A minibinder for a helical surface of a JAB domain-containing protein

The binder covers a largely helical surface of a JAB domain-containing protein, where nonpolar side chains lie beside charged ones. All structures and binding effects described here come from computation, and none has been measured in the laboratory.

Target sequence: MKTTKQQQGQKTQRRAKKNAQGVQLSLFDSDLRALTDRELIEELTPHADKVAEDWEWSYSMERLFNQLTPQRRRIAVAAVELYRRREGKGKLAERIRSSVSIHRIMQPYLAHLEVEEFWVLPLSNSCRLIRPVRVSVGGIDQTLADVRTVMRKLLEVGATCFAVAHNHPSGDIRPSREDNRLTEALQEAGVLMNIKLIDHVIIGGDSYYSYMDDGAI

Starting binder, 65 residues: SEELEREREQAKERLREAIRRNGNPSARFLMQVILDLLSDESEPLTDKEISALVQASKIAIKKFQ

The two are predicted to dock like this:
């Protein structure tokens, strides 16, 4: 039943609807499944009307988060990630099928930074993302140090293959000589440790470069 | 386990010798990565991590001999 709720009632006064049990709602939350999307958005921002209108046609988490203050966005992203992990026993992590998946996942983290960050995407046997891990901030100063750090993180989480991503704040997505050397070293280390490098993605503004798409790996 | 710690120390020593003998910069670099990971005391390695690194050391030494 898709109730068209045009009522402008006092949402803050609204009780959680009785569920099948009529049971006391938990101390931490009302039954979130009983709330409308607008009511949930009211918990996130005082500007809920505009945000809810955008949400109702877009269903885009990225657009939703971008309409929050930085502090609220950070909190909301953390809550979503914790919820995903709690539900994760029955849910599959996103499968990485191509550079497009890597770009979609990493664009929100990397596209707007003023400094370089280098991230690892450890993957399971089925090429599903375990979780993105930031390896360095401020660029790559030593190839040996970066390769050790990446491989250590992959071992810690039990990854069987991986991708890496970093950004160029200038917006230029062309690989540097140092990017090429690091990529080659990671690929070779991956062969020795049986953790295959599947792609390296460079993000610059709205664009990206993929070593795999370019045939460079 | 104590067996894996013994294997860890043996792998480190064999890597040091292999690096010393090998003039190929790329081979030395890759073996040095494995050696540094085996030698990192900043956080304890699990038995599973030690086993994986010991195996990687054997593969690398054989490959670059």
């Amino acid at each position: 039943m898709k109730t068209t709720k045009q009522q402008q009632g006092q949402k803050t006064q609204r009780r959680a609807k009785k569920n099948a049990q009529g049971v006391q709602l938990s101390l931490f939350d009302s039954d979130l499944r009983a709330l409308t999307d607008r009511e949930l958005i009211e918990e996130l921002t005082p500007h809920a009307d505009k945000v809810a209108e955008d949400w109702e046609w877009s269903y885009s988490m990225e657009r939703l988060f971008n309409q929050l203050t930085p502090q609220r966005r950070r909190i909301a992203v953390a809550a979503v990630e914790l919820y995903r992990r709690r539900e994760g026993k029955g849910k599959l992590a996103e499968r990485i099928r191509s550079s497009v998946s890597i770009h979609r996942i990493m664009q929100p983290y990397l596209a707007h930074l003023e400094v370089e960050e280098f991230w690892v995407l450890p993957l399971s046997n089925s090429c599903r993302l375990i979780r993105p891990v930031r390896v360095s901030v401020g660029g790559i100063d030593q190839t040996l140090a970066d390769v050790r750090t990446v491989m250590r993180k992959l071992l810690e989480v039990g990854a069987t293959c991986f991708a890496v991503a970093h950004n160029h704040p200038s917006g230029d997505i062309r690989p540097s000589r140092e990017d090429n050397r690091l990529t080659e070293a990671l690929q070779e280390a991956g062969v020795l440790m049986n953790i295959k490098l599947i792609d390296h993605v460079i993000i610059g503004g709205d664009s990206y470069y993929s070593y795999m798409d370019d045939g460079a790996i | 386990s104590e067996e894996l710690e013994r294997e860890r120390e043996q792998a480190k020593e064999r890597l040091r010798e292999a690096i010393r003998r090998n003039g190929n910069p790329s081979a030395r670099f890759l073996m040095q990565v494995i050696l540094d990971l085996l030698s990192d005391e900043s956080e304890p390695l699990t038995d599973k991590e030690i086993s994986a690194l010991v195996q990687a050391s054997k593969i690398a030494i054989k490959k670059f001999q």

One stretch of this surface holds target residues T143, L144, V147, R148, R152, L155 and E156, and another holds E188, A189, L192 and M193. The binder meets them with helix 2, helix 3 and the connecting loop. Every mutation below is in the binder and is made on, and judged against, the best design so far.

Round 1 tests E49K+A60L in helix 3, where E49 rests against target L155 and A60 against target L192. Predicted binding is much weaker, and no reliable pose emerges. The charge reversal or the added bulk could be responsible.

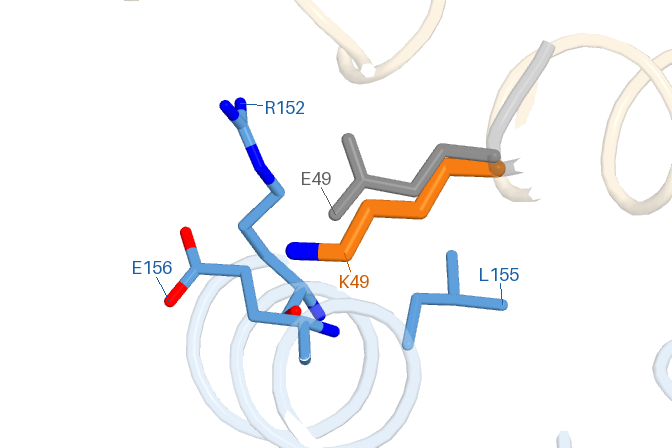
E49K near target R152, L155 and E156, with the variant overlaid on the earlier pose and the old side chain in gray, the new one in orange and target residues in blue. Here and below, any dashes link polar atoms that lie close in one sampled model; a bond that most other predictions lack is treated as absent in the text.

Round 2 combines F29M+L30E+A60M. In helix 2, F29 touches target V147 and L30 lies across E188, A189 and L192, while A60 meets L192 from helix 3. The combination is predicted to be severely damaging, leaving the binder's placement uncertain. A glutamate at 30 would bring negative charge to a mostly nonpolar spot beside target E188, although the two methionines may also contribute.

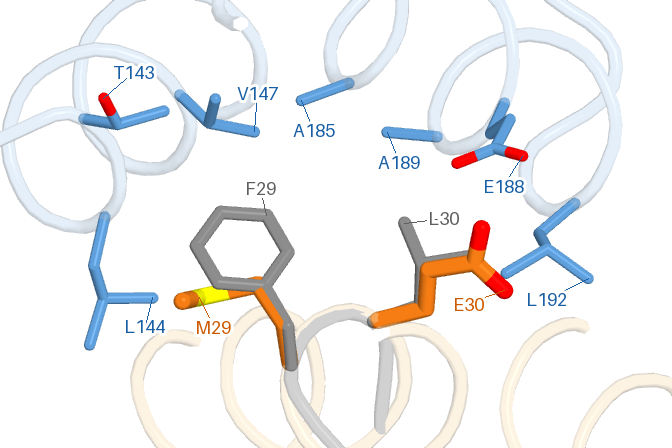
L30E and F29M, overlaid on the earlier pose, with target T143, L144, V147, E188, A189 and L192.

In round 3, L30F+K63E replaces the same leucine and a helix 3 lysine that grazes target L192. Predicted affinity falls. The binder adopts a different pose, with F30 against target W57, M61, A79 and V80, and E63 against W57. The aromatic ring may fit the original site poorly, but its effect is not separated from that of the charge reversal.

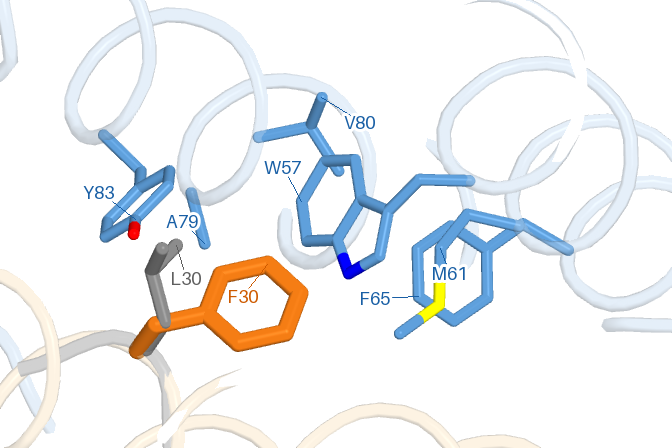
L30F with target W57, M61, A79 and V80, the old binder superimposed on the new pose.

Round 4 introduces E7Q+F29L+E43R. E7, in helix 1, has no lasting contact, and F29 touches target V147. E43, in the loop, forms a salt bridge and a backbone hydrogen bond with target R152, but lies near the like charge of E156. Predicted binding is stronger, and all three mutations are carried forward. L29 now lies against target T143 and L144, binder Q32 also reaches L144, and Q7 stays clear of the target. R43 pairs with E156, though it is close to the positive R152. The new charge pairing and the rearranged packing are both plausible sources of the gain.

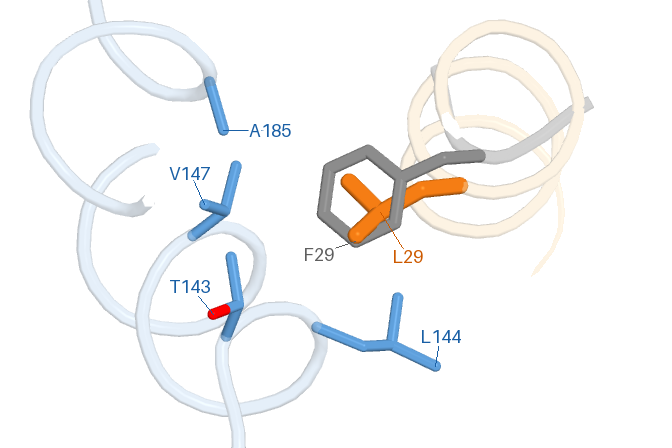
F29L with target T143, L144, V147 and A185.

Round 5 makes K48R+I59V in helix 3. K48 has no persistent contact, whereas I59 leans on target L192. Predicted affinity increases, so this becomes the best design so far. R48 makes no consistent contact at this stage, V59 only brushes L192, and the salt bridge from binder D40 to target R152 disappears. These contacts do not explain the improvement.

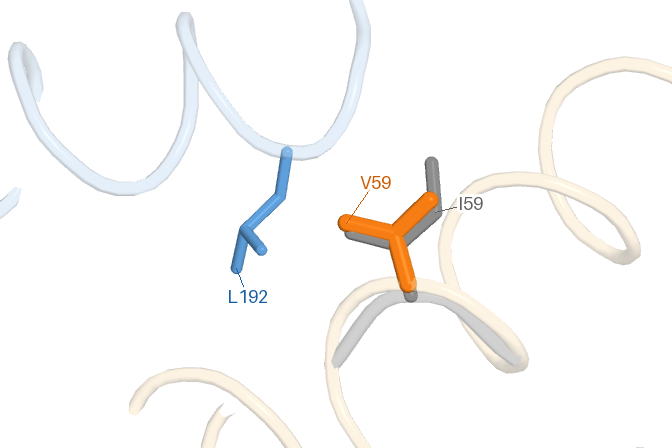
I59V beside target L192.

Round 6 tries L37P+A56L. L37, in helix 2, sits among target R148, R152 and M193, and A56 meets M193 from helix 3. The pair is predicted to impair binding severely, and no dependable pose is found. Proline lacks the backbone NH needed for helical hydrogen bonding, and leucine may be too large for the alanine's space. Either could disrupt the fit around M193.

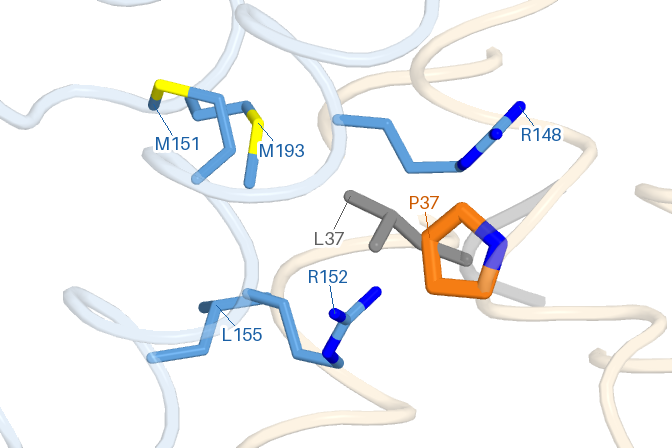
L37P, overlaid on the earlier pose, among target R148, M151, R152, L155 and M193.

In round 7, D36E lengthens a helix 2 aspartate that lies against target R148 and forms a salt bridge with it. Predicted affinity decreases. E36 keeps both interactions, so the contacts give no clear reason. The longer, more flexible side chain may cost more to hold in place.

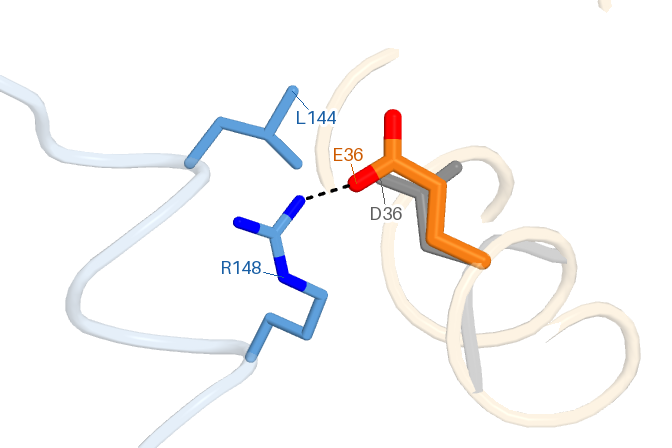
D36E with target L144 and R148, the old binder superimposed on the new pose.

Round 8 brings together D40E+R43L+R48M. D40, in the loop, now only skims target R152, R43 pairs with target E156, and R48 has no regular partner. Predicted binding is far weaker. E40 gains a salt bridge to R152, binder L37 extends to target L155, and M48 makes no stable contact. L43 touches R152 and E156 but cannot form an ion pair, a loss that may outweigh the added contacts.

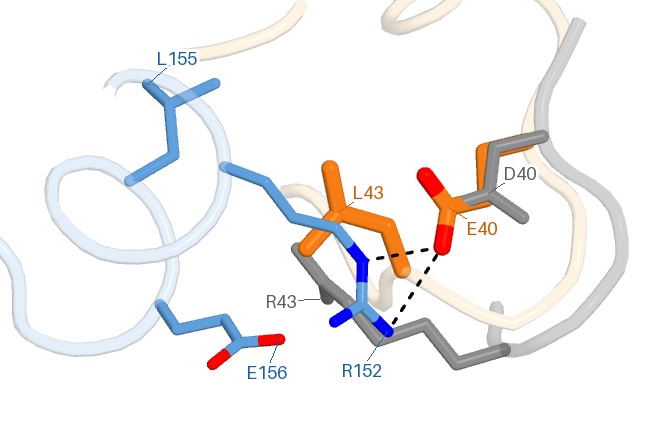
R43L and D40E with target R152, L155 and E156.

Round 9 applies R43E alone, returning the partner of target E156 to its starting identity. The reversal is predicted to be strongly damaging. The pose shifts and E43 holds no lasting contact with the target. Glutamate paired with R152 in the starting design, but in this background the position appears much better served by a positive charge facing E156.

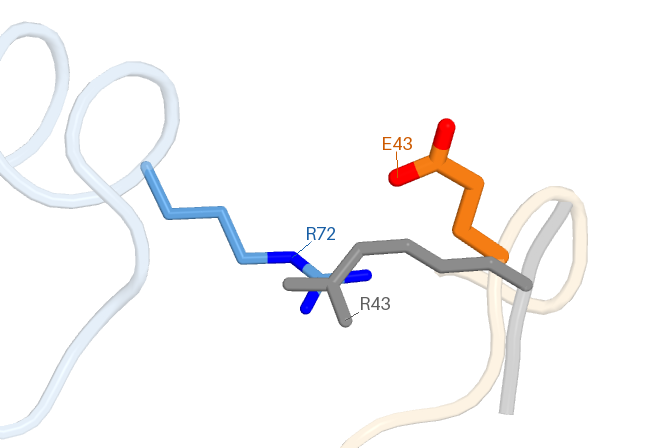
R43E with target R72, the old binder superimposed on the new pose.

Round 10 tests D36W+L37Y, replacing the salt bridge partner of target R148 and the leucine that touches R148, R152 and M193. Predicted affinity falls sharply, and the binder cannot be placed with confidence. The acid is gone, and two adjacent aromatic side chains probably crowd the face of helix 2.

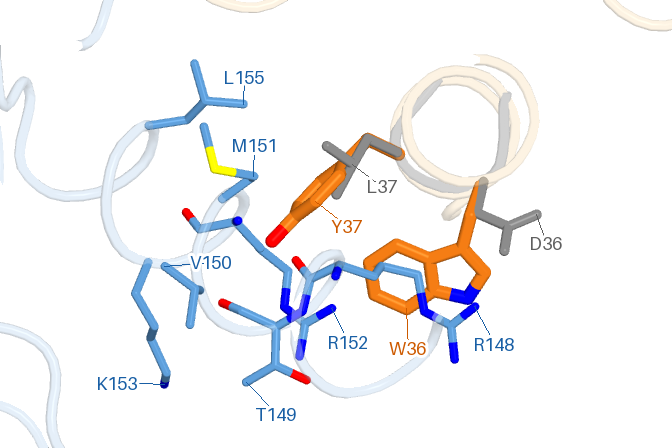
L37Y and D36W, overlaid on the earlier pose, with target R148, M151, R152 and L155.

Round 11 combines L29Q+D36A+F64L. L29 covers target T143 and L144, D36 pairs with R148, and F64, in helix 3, is in marginal contact with L192. Together they are predicted to impair binding greatly. Q29 retains only L144, binder Q32 loses its contact there, and L64 remains marginal. A36 still touches R148 but offers no charge. The missing salt bridge and reduced nonpolar packing are both likely costs.

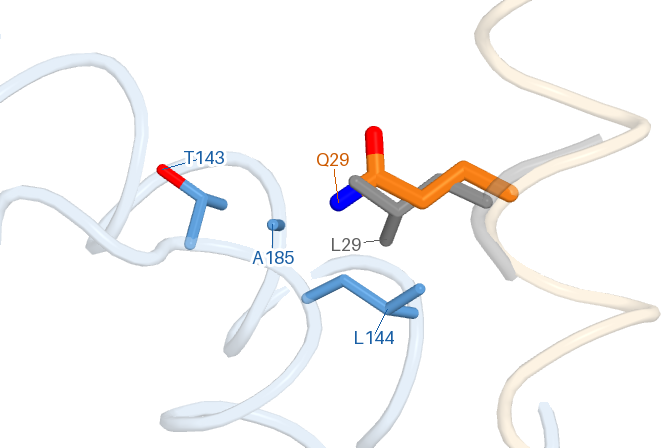
L29Q with target T143, L144 and A185.

In round 12, D36P is the only change, again removing the aspartate paired with target R148. Predicted affinity drops steeply, with no trustworthy pose. Proline cannot supply the salt bridge and probably distorts helix 2 as well.

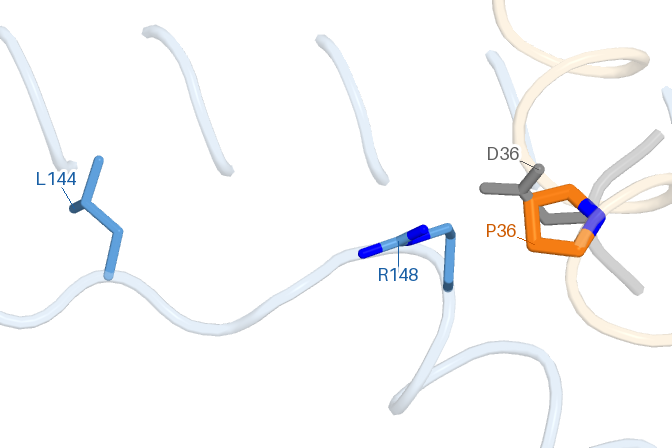
D36P with target L144 and R148.

Round 13 makes V59K, at the helix 3 valine that only brushes target L192. The mutation is predicted to be advantageous and joins the best design so far. K59 packs against L192, probably through its hydrocarbon stem while the charged tip stays in water. Contact alone is an incomplete explanation, since the original isoleucine also reached L192. Lysine's greater preference for helices may help too.

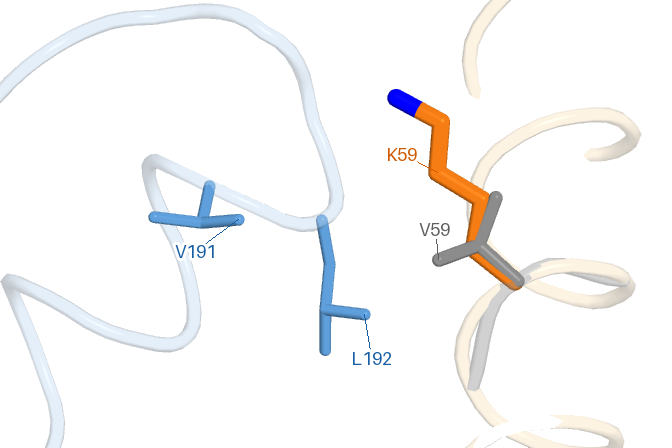
V59K with target V191 and L192, the old binder superimposed on the new pose.

Round 14 tries L29M, where the leucine lies against target T143 and L144. It is predicted to be tolerated, with little change in binding, and leucine is retained. M29 touches only L144, which suggests that a similarly sized nonpolar side chain can serve without the T143 contact.

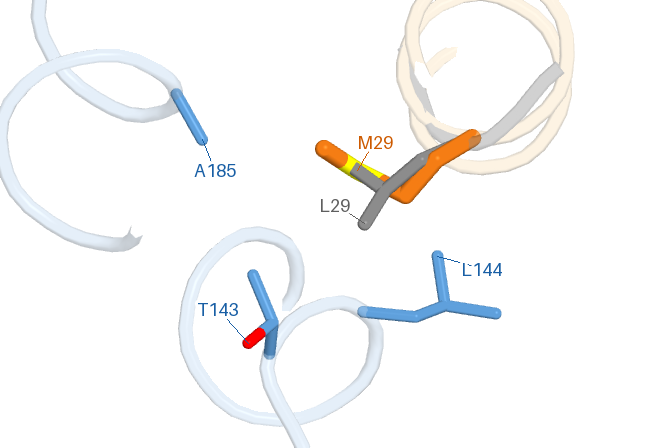
L29M with target T143, L144 and A185.

In round 15, P44E alters a loop proline that has no sustained contact with the target. Predicted affinity is essentially unchanged, and proline stays. E44 also makes no lasting contact, consistent with a position outside the interface.

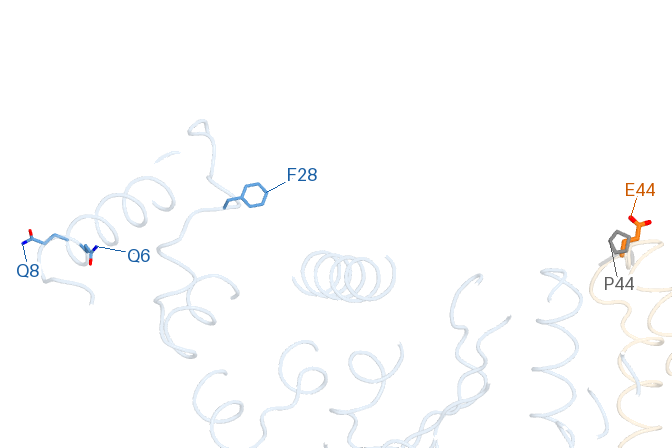
P44E with target Q6, Q8 and F28.

Round 16 pairs that loop position with the alanine facing target L192, as P44D+A60L. Predicted binding is much weaker. D44 stays clear of the target, but the pose shifts, and both L60 and binder I34 meet target M193. Binder L29 loses T143, L30 loses E188 and Q32 loses L144. Because glutamate was tolerated at 44, the leucine is the likelier cause, perhaps wedging the binder out of position.

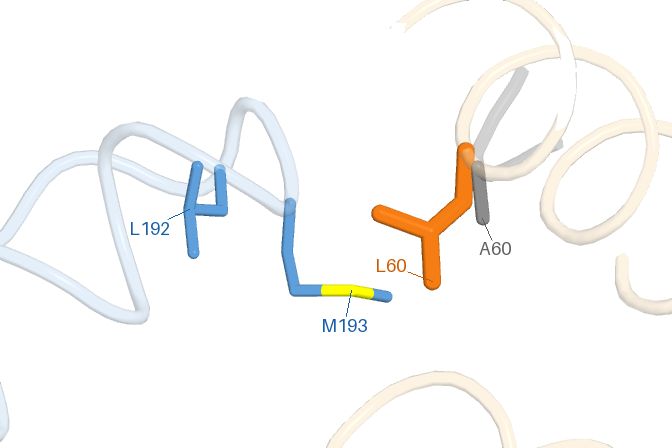
A60L with target L192 and M193, the old binder superimposed on the new pose.

Round 17 tests E49L+A60N. E49 now makes only glancing contact with target L155 and E156, and A60 sits against L192. The pair is predicted to be highly damaging and yields no reliable pose. Asparagine is larger, more polar and less suited to a helix than alanine, though a contribution from L49 cannot be excluded.

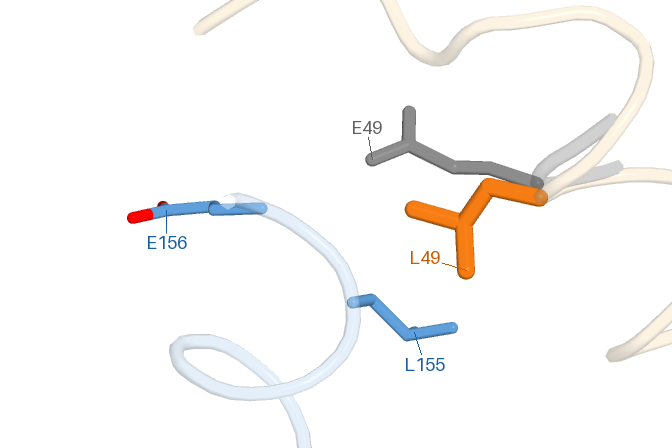
E49L, overlaid on the earlier pose, with target L155 and E156.

The best design overall is that of round 13, which differs from the start by E7Q+F29L+E43R+K48R+I59K. Its predicted binding is far stronger than that of the starting binder, and its interface is modelled with confidence.

Final sequence: SEELERQREQAKERLREAIRRNGNPSARLLMQVILDLLSDESRPLTDREISALVQASKKAIKKFQ

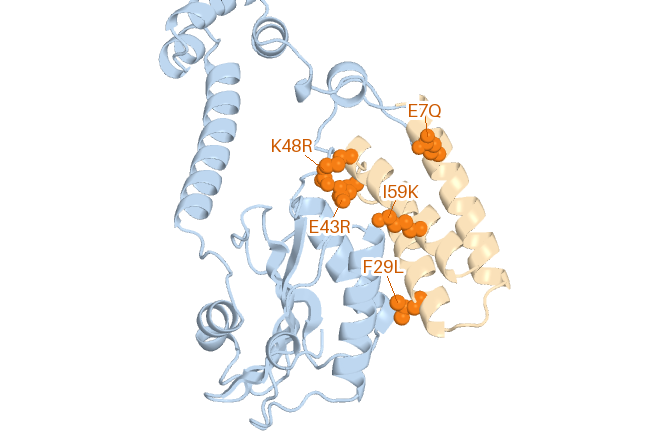
The final complex, with the target in pale blue, the binder in pale orange and side chains that differ from the start as orange spheres.

On this target, the predictions favor compact nonpolar packing flanked by matched charges. From binder helix 2, leucine or methionine at 29 covers target L144, with Q32 alongside. L30 lies across E188, A189 and L192, V33 meets V147 and R148, and L37 sits among R148, R152 and M193. The clearest preferences are aspartate at 36 for target R148, where even glutamate is predicted to bind more weakly, and arginine at 43 for target E156.

From binder helix 3, the modelled interface places L53 against target L155, whose backbone also forms a hydrogen bond with R48 in the final design. Lysine is favored over valine at 59, beside L192. Small alanines at 56 and 60 appear to suit the close approach to M193 and L192. Every variant enlarging either has much weaker predicted binding, although each carries other mutations too. The predictions also argue against proline in helix 2 and an acid at 43, and, less directly, against aromatic residues at 30, 36 and 37 or an acid at 30.